Side-chain replacements in an antibody Fv directed at an ABM domain-containing protein

The binder covers a surface of helices and adjoining loops on an ABM domain-containing protein from Actinomycetota, where a hydrophobic patch lies beside several acidic side chains. All structures and outcomes here are computational predictions, not experimental measurements.

Target sequence: MHAVVFQVDLKEGQEEKQVREELDQLIGFVETLPGFVRGTWVNDGRRGLSLVFFESEEAARNVAAGASMPPDSTVTLRSVDVYEVWGEAPR

Starting Fv: VH: EVQLVQSGAEVKEPGSSVKVSCKASGGTFKNYATSWVRQAPGQGLEWMGVIYPLYDVANYAQKFQGRVTITADESTTTVYMELSSLRSDDTALYYCARMQSFPGFGLEEDSESLPWGQGTLVTVSS VL: AIRMTQSPSSLSASVGDRVTITCRASQSVLSYLNWYQQKPGKAPKVLIYGASTLQSGVPSRFSGSGSGTDFTLTISRLQPEDFATYYCQQYFSLELSFGGGTKVEIK

Predicted starting complex, target first:
């Protein structure tokens, strides 16, 4: 199992409601991707981080390779990285 | 520059199916989403669906759900749209196109244009 | 699907006129809105994306504004080559949708 880790910055002046609406649409698309297992999207009001889990390394790397945000998104994509899952709790 | 070249015009009987091809040339294929849009004579544009070849994922407009299938063949850099159970009101000009979509996965940000195919006229005889 | 309502459906104008076309979405699409131009017998061409960003090679007399549900395309000084049909299109949802179009004709 592999995780794709996304880091974003919220653009200045964006309303939380609009950021959440955009995120809801993004989650809806991510759920349709082959090999998707689960995801967790976290945010501190200025920065976002998500862990999105896939059944295989190939699925994770395909997602990472294609990842981008439109120029007018509520966020700026800072990084996308692929990690192998070494452990989870609870099991 | 990428060009999208579509298959030729077709005349079909009611109840049959049509499969229109859209070949991409002059650029990368796998990283681009391709939409299908139709236009009935004298009417506006109607979005039918999209395929993301990188993920092998297609999304369809609800109106066409169950009748339309969009597929991609990476080896020939070709996208196909198949519409089944044809009716006379399916007579239209069918376009393939690279369009802005949300999310932007598989879109090329640096593209100077978002190409459209030349269109394929499908006539369903009444 | 998000319904896109364009107004007017057609208009007549003279060269040099300022033309304004509006588009309303049935729910917020944030700024995920395109404007297209289509001339008879031709495929549509994108003019504006992200509600207000001019596509490369598009003349600066075209501008877009708005966010959320209400959007405007403006042509500041209409030229002979601008007589065409214009469409708005949202790309916020997974199911994309077009407005009904606005035909701009010679007065």
């Amino acid at each position: 199992m592999h995780a794709v880790v996304f880091q974003v910055d919220l653009k200045e002046g964006q309303e939380e409601k609009q950021v959440r609406e955009e995120l809801d649409q993004l989650i809806g698309f991510v759920e349709t991707l082959p090999g998707f297992v689960r995801g967790t999207w976290v945010n501190d009001g200025r920065r976002g981080l998500s862990l999105v889990f896939f059944e295989s390394e190939e699925a994770a790397r395909n997602v990472a390779a294609g990842a981008s945000m439109p120029p007018d998104s509520t966020v700026t994509l800072r990084s996308v990285d692929v990690y192998e899952v070494w452990g989870e709790a609870p099991r | 520059e990428v060009q999208l070249v579509q298959s030729g015009a077709e005349v079909k009987e009611p109840g049959s199916s049509v499969k229109v091809s859209c070949k991409a040339s002059g650029g990368t294929f796998k990283n681009y989403a391709t939409s299908w849009v139709r236009q009935a004579p004298g009417q506006g544009l109607e979005w039918m669906g999209v395929i993301y070849p990188l993920y092998d994922v297609a999304n369809y407009a609800q109106k066409f759900q169950g009748r339309v299938t969009i597929t991609a063949d990476e080896s020939t850099t070709t996208v196909y749209m198949e519409l089944s159970s044809l009716r006379s009101d399916d007579t239209a000009l069918y376009y393939c196109a690279r369009m802005q979509s949300f999310p932007g996965f598989g879109l090329e940000e640096d593209s100077e244009s978002l190409p459209w195919g030349q269109g394929t006229l499908v006539t369903v005889s009444s | 699907a998000i319904r896109m309502t364009q107004s007017p459906s057609s208009l007549s104008a003279s060269v040099g006129d300022r033309v304004t076309i509006t588009c309303r979405a049935s729910q917020s699409v944030l700024s995920y809105l395109n404007w297209y131009q289509q001339k008879p017998g031709k495929a549509p061409k994108v003019l504006i994306y992200g509600a207000s960003t001019l596509q490369s090679g598009v003349p600066s007399r075209f501008s877009g504004s708005g966010s959320g549900t209400d959007f405007t395309l403006t042509i500041s000084r209409l030229q002979p080559e601008d007589f065409a049909t214009y469409y708005c299109q949202q790309y916020f949802s997974l199911e994309l949708s077009f407005g009904g179009g606005t035909k701009v004709e010679i007065k």

Numbering runs sequentially along each chain and follows no antibody scheme. Binder residues are labelled VH or VL, and unlabelled residues belong to the target. At the start, CDR-H2 and CDR-H3 cover Leu26, Phe29 and their neighbours, while VL meets the helix around Glu22. Each trial modifies the best design so far, called the reference, and is compared with it.

Trial 1 makes the replacement VH N31R in CDR-H1, where the asparagine has no lasting contact with the target. The variant is predicted to bind about as strongly as the reference, which stays unchanged. VH Arg31 reaches far enough to hydrogen-bond to the backbone of Ala65, and VH Leu54 gains contact with Asn62. The new bond may do little more than repay the cost of ordering and desolvating a flexible side chain.

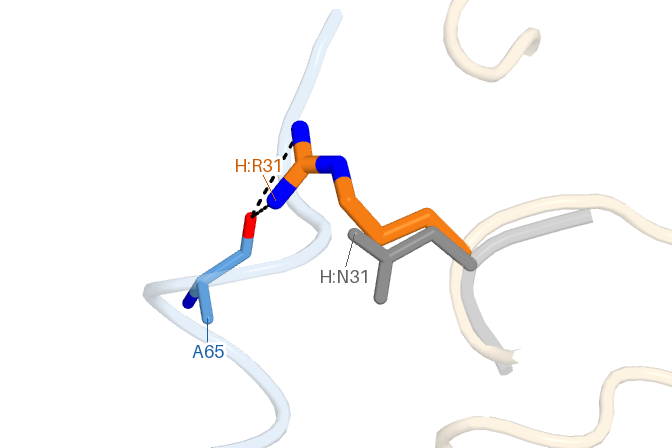
VH N31R beside target Ala65, with the old side chain in gray, the new one in orange and target residues in blue. These views use one predicted model apiece and draw its polar contacts as dashes; the discussion ignores those that don't recur across predictions.

Trial 2 combines VH P103I, VH F105N and VL Y32D. In CDR-H3, VH Pro103 and VH Phe105 both rest on Leu26 and Phe29, and the latter also meets Gly66 and Ala67. VL Tyr32, in CDR-L1, hydrogen-bonds to Glu22 and lies against Pro70. Predicted binding is greatly diminished in this mutant. No reliable complex emerges, so the new contacts are unknown. Removing a ring from the hydrophobic patch and placing a carboxylate near Glu22 are both plausible causes.

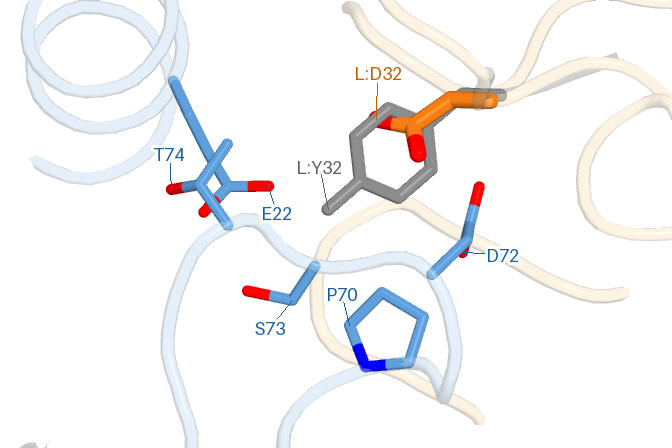
VL Y32D with target Glu22, Pro70, Asp72, Ser73 and Thr74.

Trial 3 introduces VH Y52A, G104E and F105V with VL G50I. VH Tyr52, in CDR-H2, shares Phe29 with VH Phe105, VH Gly104 makes a backbone hydrogen bond to Ser68, and VL Gly50 grazes Asp72. The set is predicted to hurt binding severely, and the binder's placement becomes uncertain. Shrinking both aromatic residues probably leaves Phe29 poorly covered, although bulk at the former glycines could also interfere.

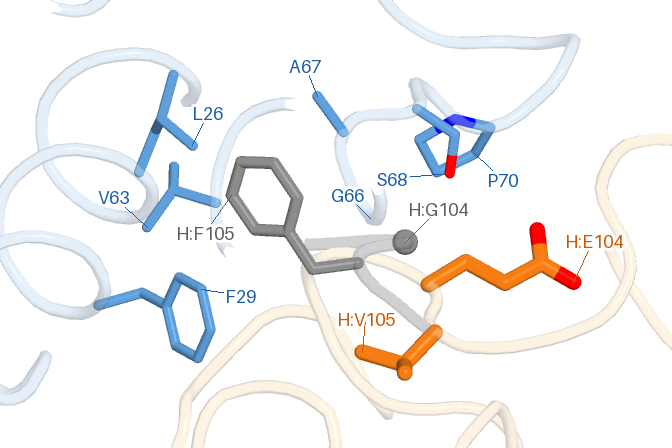
VH F105V and G104E with target Leu26, Phe29 and the Gly66 to Ser68 segment.

Trial 4 tests VH G106L, at a CDR-H3 glycine whose backbone hydrogen-bonds to that of Gly66. Computed binding is essentially unaltered, and the reference is retained. VH Leu106 makes a backbone hydrogen bond to Ser68 instead, while VH Leu107 settles against Gly66. The loop appears to trade one set of contacts for another of similar value.

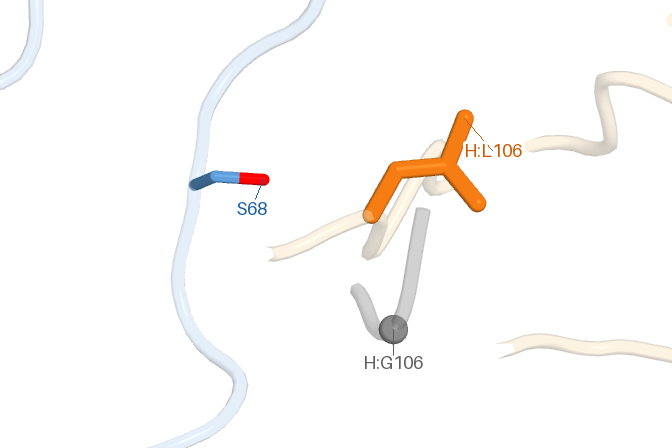
VH G106L near target Ser68, with the old binder superimposed on the new pose.

Trial 5 makes VL L94F in CDR-L3, where the leucine touches Phe29. Modelled binding is preserved, and the reference again stands. The new ring lies against Gly28 instead, and VH Tyr55 also loses its contact with Phe29. The extra bulk seems to redistribute packing without improving it.

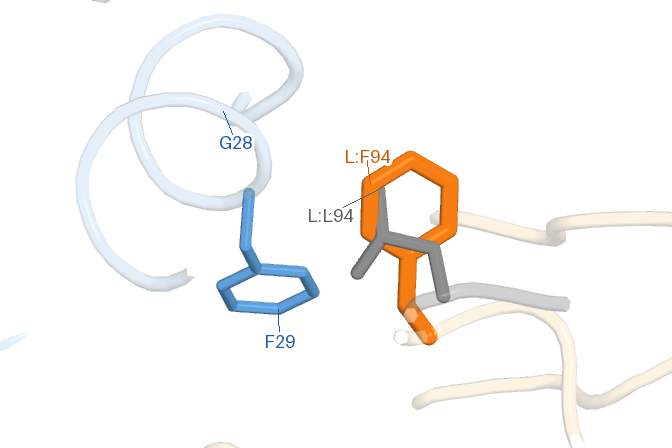
VL L94F beside target Gly28 and Phe29.

Trial 6 combines VH Y52S, L54Y, F102Y and F105L. VH Tyr52 and VH Phe105 flank Phe29, VH Leu54 brushes Asn62 and Gly66, and VH Phe102 lies along Glu22, Gln25 and Leu26. With these replacements, the binder is expected to rank far below the reference. The model cannot place it with confidence. Loss of aromatic cover over Phe29 is again a possible cause, but the four effects cannot be separated.

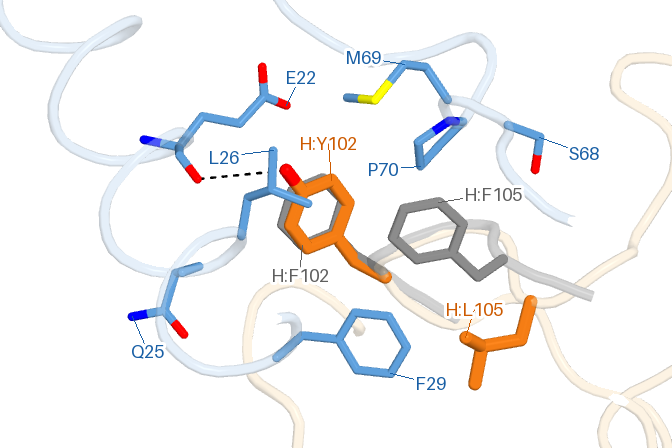
VH F102Y and F105L with target Glu22, Gln25, Leu26, Phe29 and Pro70.

Trial 7 introduces VH Y55F with VL L30H and T53K. VH Tyr55 sits among Phe29, Leu33, Asn62 and Val63, VL Leu30 touches Gln18, and VL Thr53, in CDR-L2, has no regular partner. The variant is predicted to bind more strongly and becomes the reference. VH Phe55 keeps the tyrosine's contacts and adds Gly66, VL His30 hydrogen-bonds to Glu21 and Glu22, and VL Lys53 forms a salt bridge with Asp72. VL Tyr32 gains a hydrogen bond to the Ser73 backbone, while VH Val57 loses Leu33 and VH Phe102 loses Leu26. Pairing the target's carboxylates with donors and a positive charge is a reasonable explanation, though no replacement is tested alone.

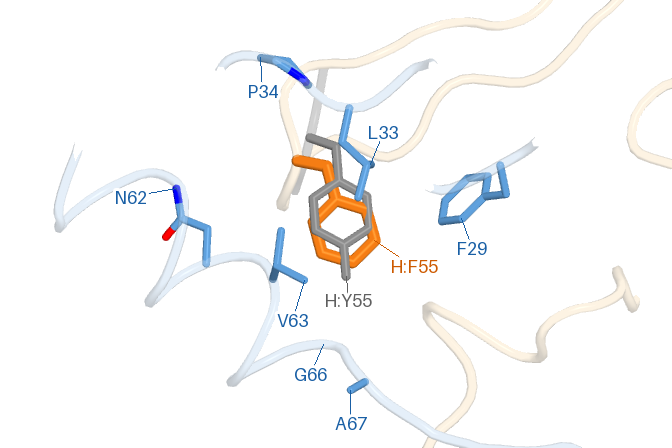
VH Y55F among target Phe29, Leu33, Asn62, Val63 and Gly66.

Trial 8 applies VL L94F to the new reference, in which the leucine touches both Gly28 and Phe29. Predicted binding is diminished, and the replacement is dropped. The phenylalanine keeps both partners and VH Phe102 regains Leu26, so the contacts do not explain the loss. A replacement that is neutral in one design can evidently carry a cost in a close relative.

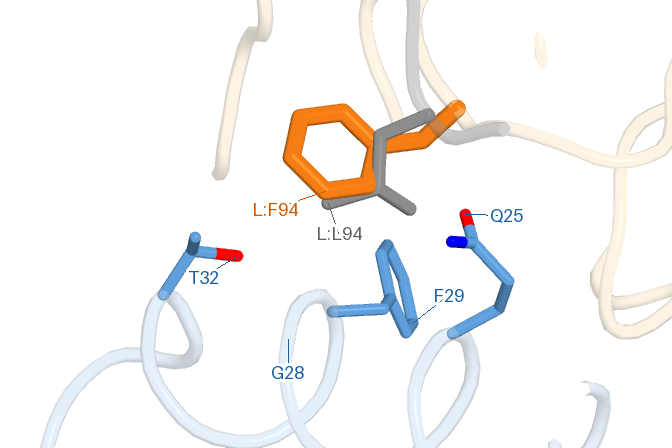
VL L94F with target Gln25, Gly28, Phe29 and Thr32.

Trial 9 alters CDR-H3 with VH P103L, G106A and L107I. The proline contacts Leu26 and Phe29, while the glycine and leucine only skim Gly66 and Ser68, respectively. These changes are expected to hurt binding and are not kept. VH Leu103 retains only Phe29, and the other two positions lose touch with the target. VH Phe102 exchanges Pro70 for Leu26, and VL Tyr91 gains a hydrogen bond to Asp72. The loop probably fits less closely overall.

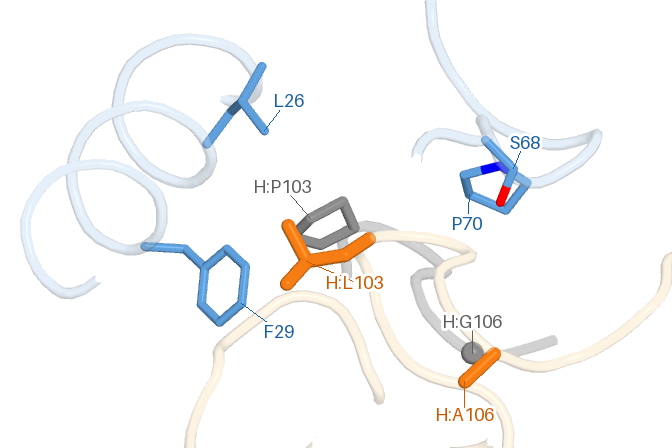
VH P103L and G106A with target Leu26, Phe29, Ser68 and Pro70.

Trial 10 combines VH V57K, VH P103G and VL Y32F. VH Val57, in CDR-H2, touches Thr32 and Pro34, and VH Pro103 rests on Leu26 and Phe29. VL Tyr32 lies against Pro70 and Asp72 and hydrogen-bonds to Glu22 and the Ser73 backbone. Computed binding is much weaker, and no dependable pose is obtained. Phenylalanine lacks the tyrosine's hydrogen-bonding hydroxyl, and lysine brings charge to a largely nonpolar contact, but this trial alone cannot apportion the loss among the three.

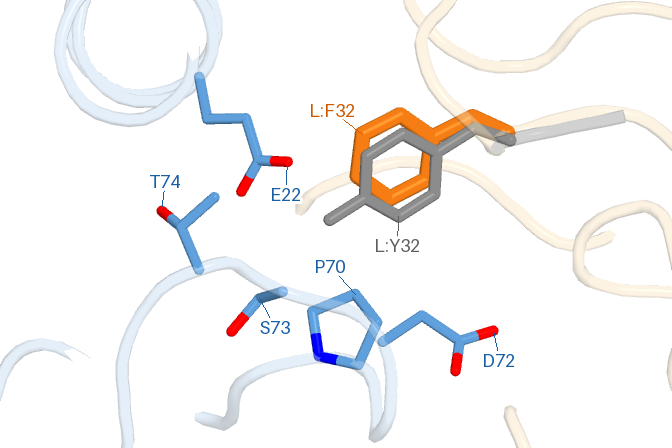
VL Y32F near target Glu22, Pro70, Asp72 and Ser73, with the variant superimposed on the earlier design's pose.

Trial 11 introduces VH F102Q, G104A and F105V with VL F92L. VH Phe102 spans Glu22, Gln25, Met69 and Pro70, VH Gly104 bonds to Ser68, and VH Phe105 covers the hydrophobic patch. VL Phe92, in CDR-L3, lies along Glu21, Glu22 and Gln25. Modelled binding is heavily impaired. VH Gln102 makes only glancing contacts, VH Val105 keeps just Phe29, and VH Ala104 touches Leu26 but loses the Ser68 bond. VL Leu92 no longer reaches Glu21, and VL His30 loses its hydrogen bonds to the glutamates. The smaller side chains apparently cannot fill the space left by the rings.

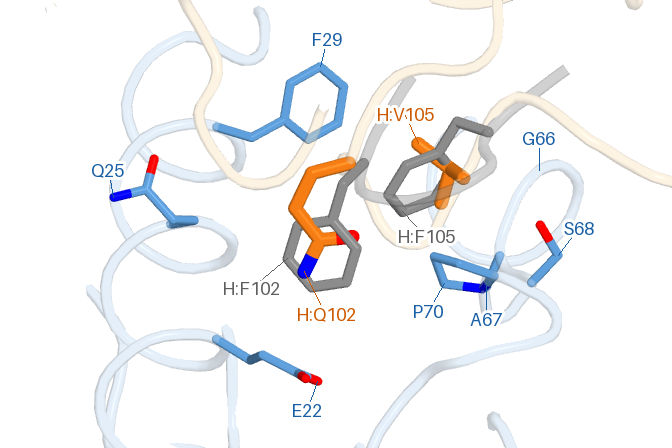
VH F105V and F102Q with target Glu22, Gln25, Phe29, Ala67 and Pro70.

Trial 12 tests VH P103G alone, removing the proline ring that rests on Leu26 and Phe29. With this replacement, the binder is expected to rank above the reference, and it takes over that role. The glycine only grazes Pro70, but VH Phe102 now reaches Leu26 and Phe29, and VH Val57 gains Phe29. In exchange, VH Phe102 loses Glu22, VH Phe55 loses Asn62 and VH Val57 loses Pro34. Added room and backbone freedom may let the neighbouring ring settle onto the hydrophobic patch. The result suggests that the loss in trial 10 depends on VH V57K, VL Y32F or both.

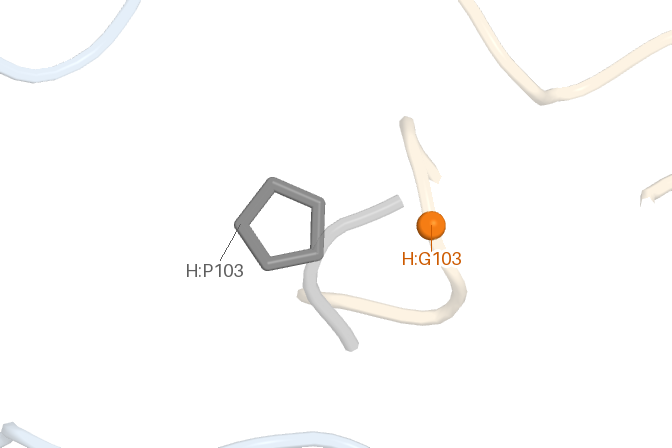
VH P103G, with the old binder superimposed on the new pose and no target residue close enough to be drawn.

Trial 13 makes VL Y32G, at a tyrosine that now contacts Glu22 and Asp72 and hydrogen-bonds to Glu22 and the Asp72 backbone. The variant is predicted to bind far less strongly, and its position on the target is unresolved. This single replacement isolates the importance of the tyrosine, which seems to tie the acidic helix to the nearby loop. Aspartate and phenylalanine at this position also accompany large predicted losses, consistent with a need for both ring and hydroxyl.

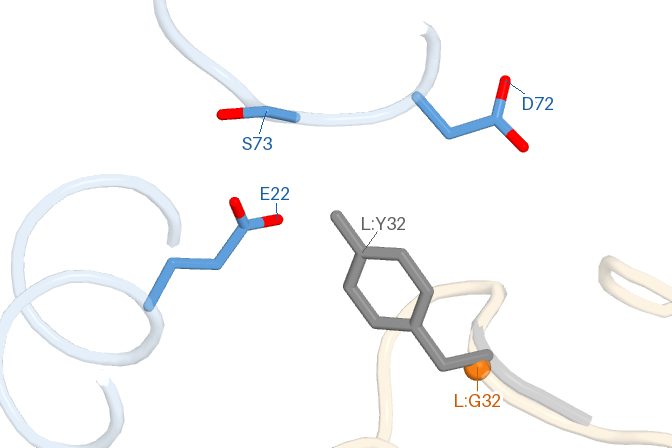
VL Y32G near target Glu22, Asp72 and Ser73, with the variant superimposed on the earlier design's pose.

Trial 14 combines VH N31R, M99F and E109I with VL S28R. Of the original residues, only VH Glu109 in CDR-H3 has a consistent partner, Pro71. Predicted binding is enhanced, and this mutant becomes the reference. VL Arg28, in CDR-L1, forms a salt bridge with Glu21 despite the like charge of nearby Lys17. VH Arg31 again bonds to the Ala65 backbone, while VH Phe99 and VH Ile109 stay clear of the target. VH Phe55, Val57 and Phe102 recover the contacts lost in trial 12, although VH Phe102 leaves Phe29 and VL Tyr32 no longer packs against Glu22. A more positive binder may suit this acidic surface, but the credit is shared, and VH N31R alone is neutral in the starting design.

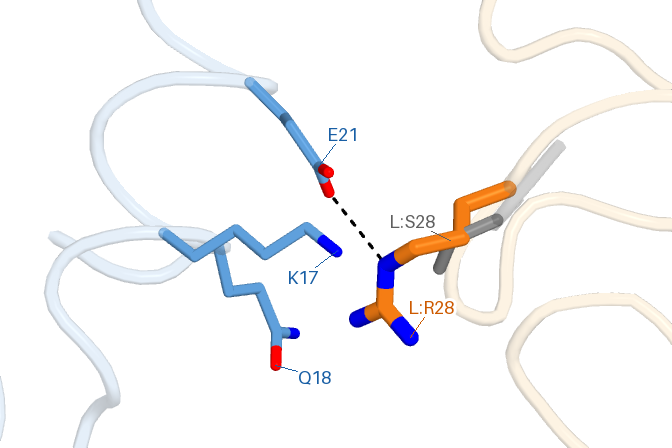
VL S28R with target Lys17, Gln18 and Glu21.

Trial 15 introduces VH F102N and F105L with VL L94Q. VH Phe102 stretches from Glu22, Gln25 and Leu26 to Met69 and Pro70. VH Phe105 sits among Leu26, Phe29, Val30, Val63 and Ala67, its backbone bonded to Ser68, and VL Leu94 touches Phe29. The combination is predicted to hurt binding badly. The binder shifts, leaving VH Asn102 just within reach of Ile27, VH Leu105 without a partner and VL Gln94 against Glu31 and Thr32. VL His30 also loses Glu22. The two rings probably help hold the Fv in register.

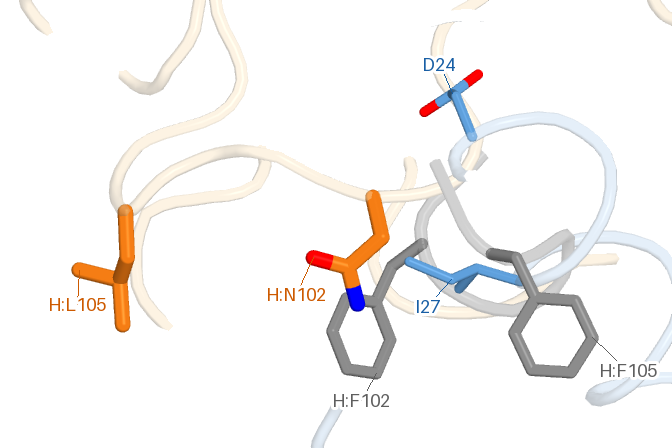
VH F105L and F102N with target Asp24 and Ile27, the old binder being superimposed on the new pose.

Trial 16 combines VH R31Y, Y52E, D56Q and G103D. VH Arg31 bonds to Ala65, VH Tyr52 touches Phe29, VH Asp56 brushes Pro34, and VH Gly103 skims Gln25, Leu26 and Phe29. Computed binding is much weaker. VH Glu52 and VH Asp103 both lie against Phe29, VH Tyr31 only grazes Ala65, and VH Gln56 has no partner. VH Val57 loses Phe29, VH Phe102 loses Met69 and VH Phe105 loses its Ser68 bond, against some added packing by VL His30 and Tyr32. Burying carboxylates against a hydrophobic ring is the likely main cost.

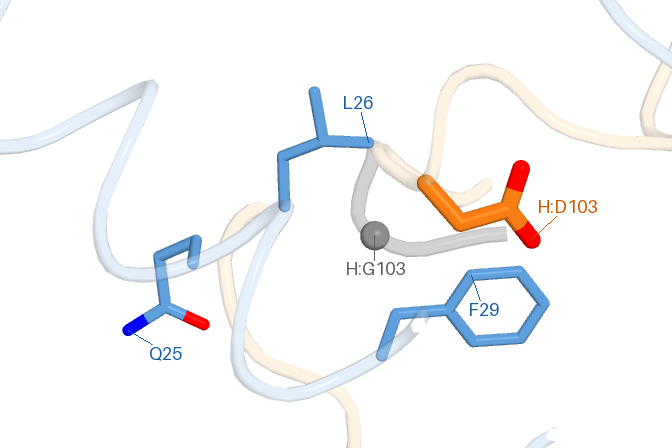
VH G103D with target Gln25, Leu26 and Phe29.

The best design overall is that of trial 14, which carries VH N31R, Y55F, M99F, P103G and E109I with VL S28R, L30H and T53K. Its interface is modelled with confidence, and its predicted binding is far better than that of the starting Fv.

Final Fv: VH: EVQLVQSGAEVKEPGSSVKVSCKASGGTFKRYATSWVRQAPGQGLEWMGVIYPLFDVANYAQKFQGRVTITADESTTTVYMELSSLRSDDTALYYCARFQSFGGFGLEIDSESLPWGQGTLVTVSS VL: AIRMTQSPSSLSASVGDRVTITCRASQRVHSYLNWYQQKPGKAPKVLIYGASKLQSGVPSRFSGSGSGTDFTLTISRLQPEDFATYYCQQYFSLELSFGGGTKVEIK

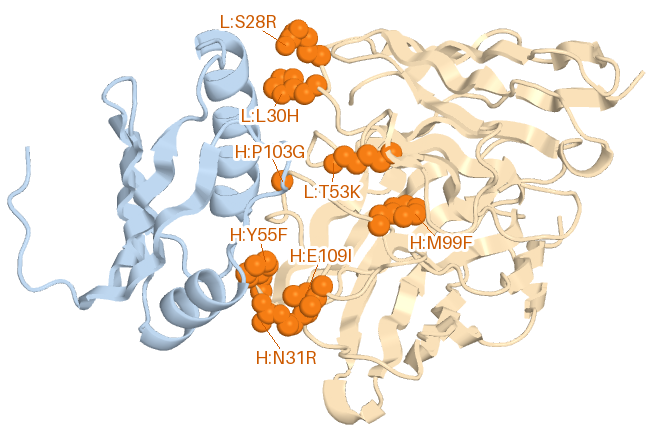
The final complex, with the target in pale blue, the binder in pale orange and side chains that differ from the start as orange spheres.

On this target, the predictions favor aromatic cover over the surface around Leu26, Phe29 and Val63, supplied by VH Tyr52, Phe55, Phe102 and Phe105. Every variant that replaces VH Tyr52, Phe102 or Phe105 fares far worse, although each carries other changes too. Glycine is preferred to proline at VH 103, and the modest hydrophobic side chains of VH Val57 and VL Leu94 complete the patch. Along the acidic edge formed by Glu21, Glu22 and Asp72, the models favor keeping VL Tyr32, the position with the clearest single-replacement evidence, and VL Phe92. Hydrogen-bond donors and positive charges such as VL Arg28, His30 and Lys53 appear to suit this edge. The predictions argue against shrinking the central rings, enlarging VL Leu94, and placing carboxylates against Phe29 or beside the target's own acids.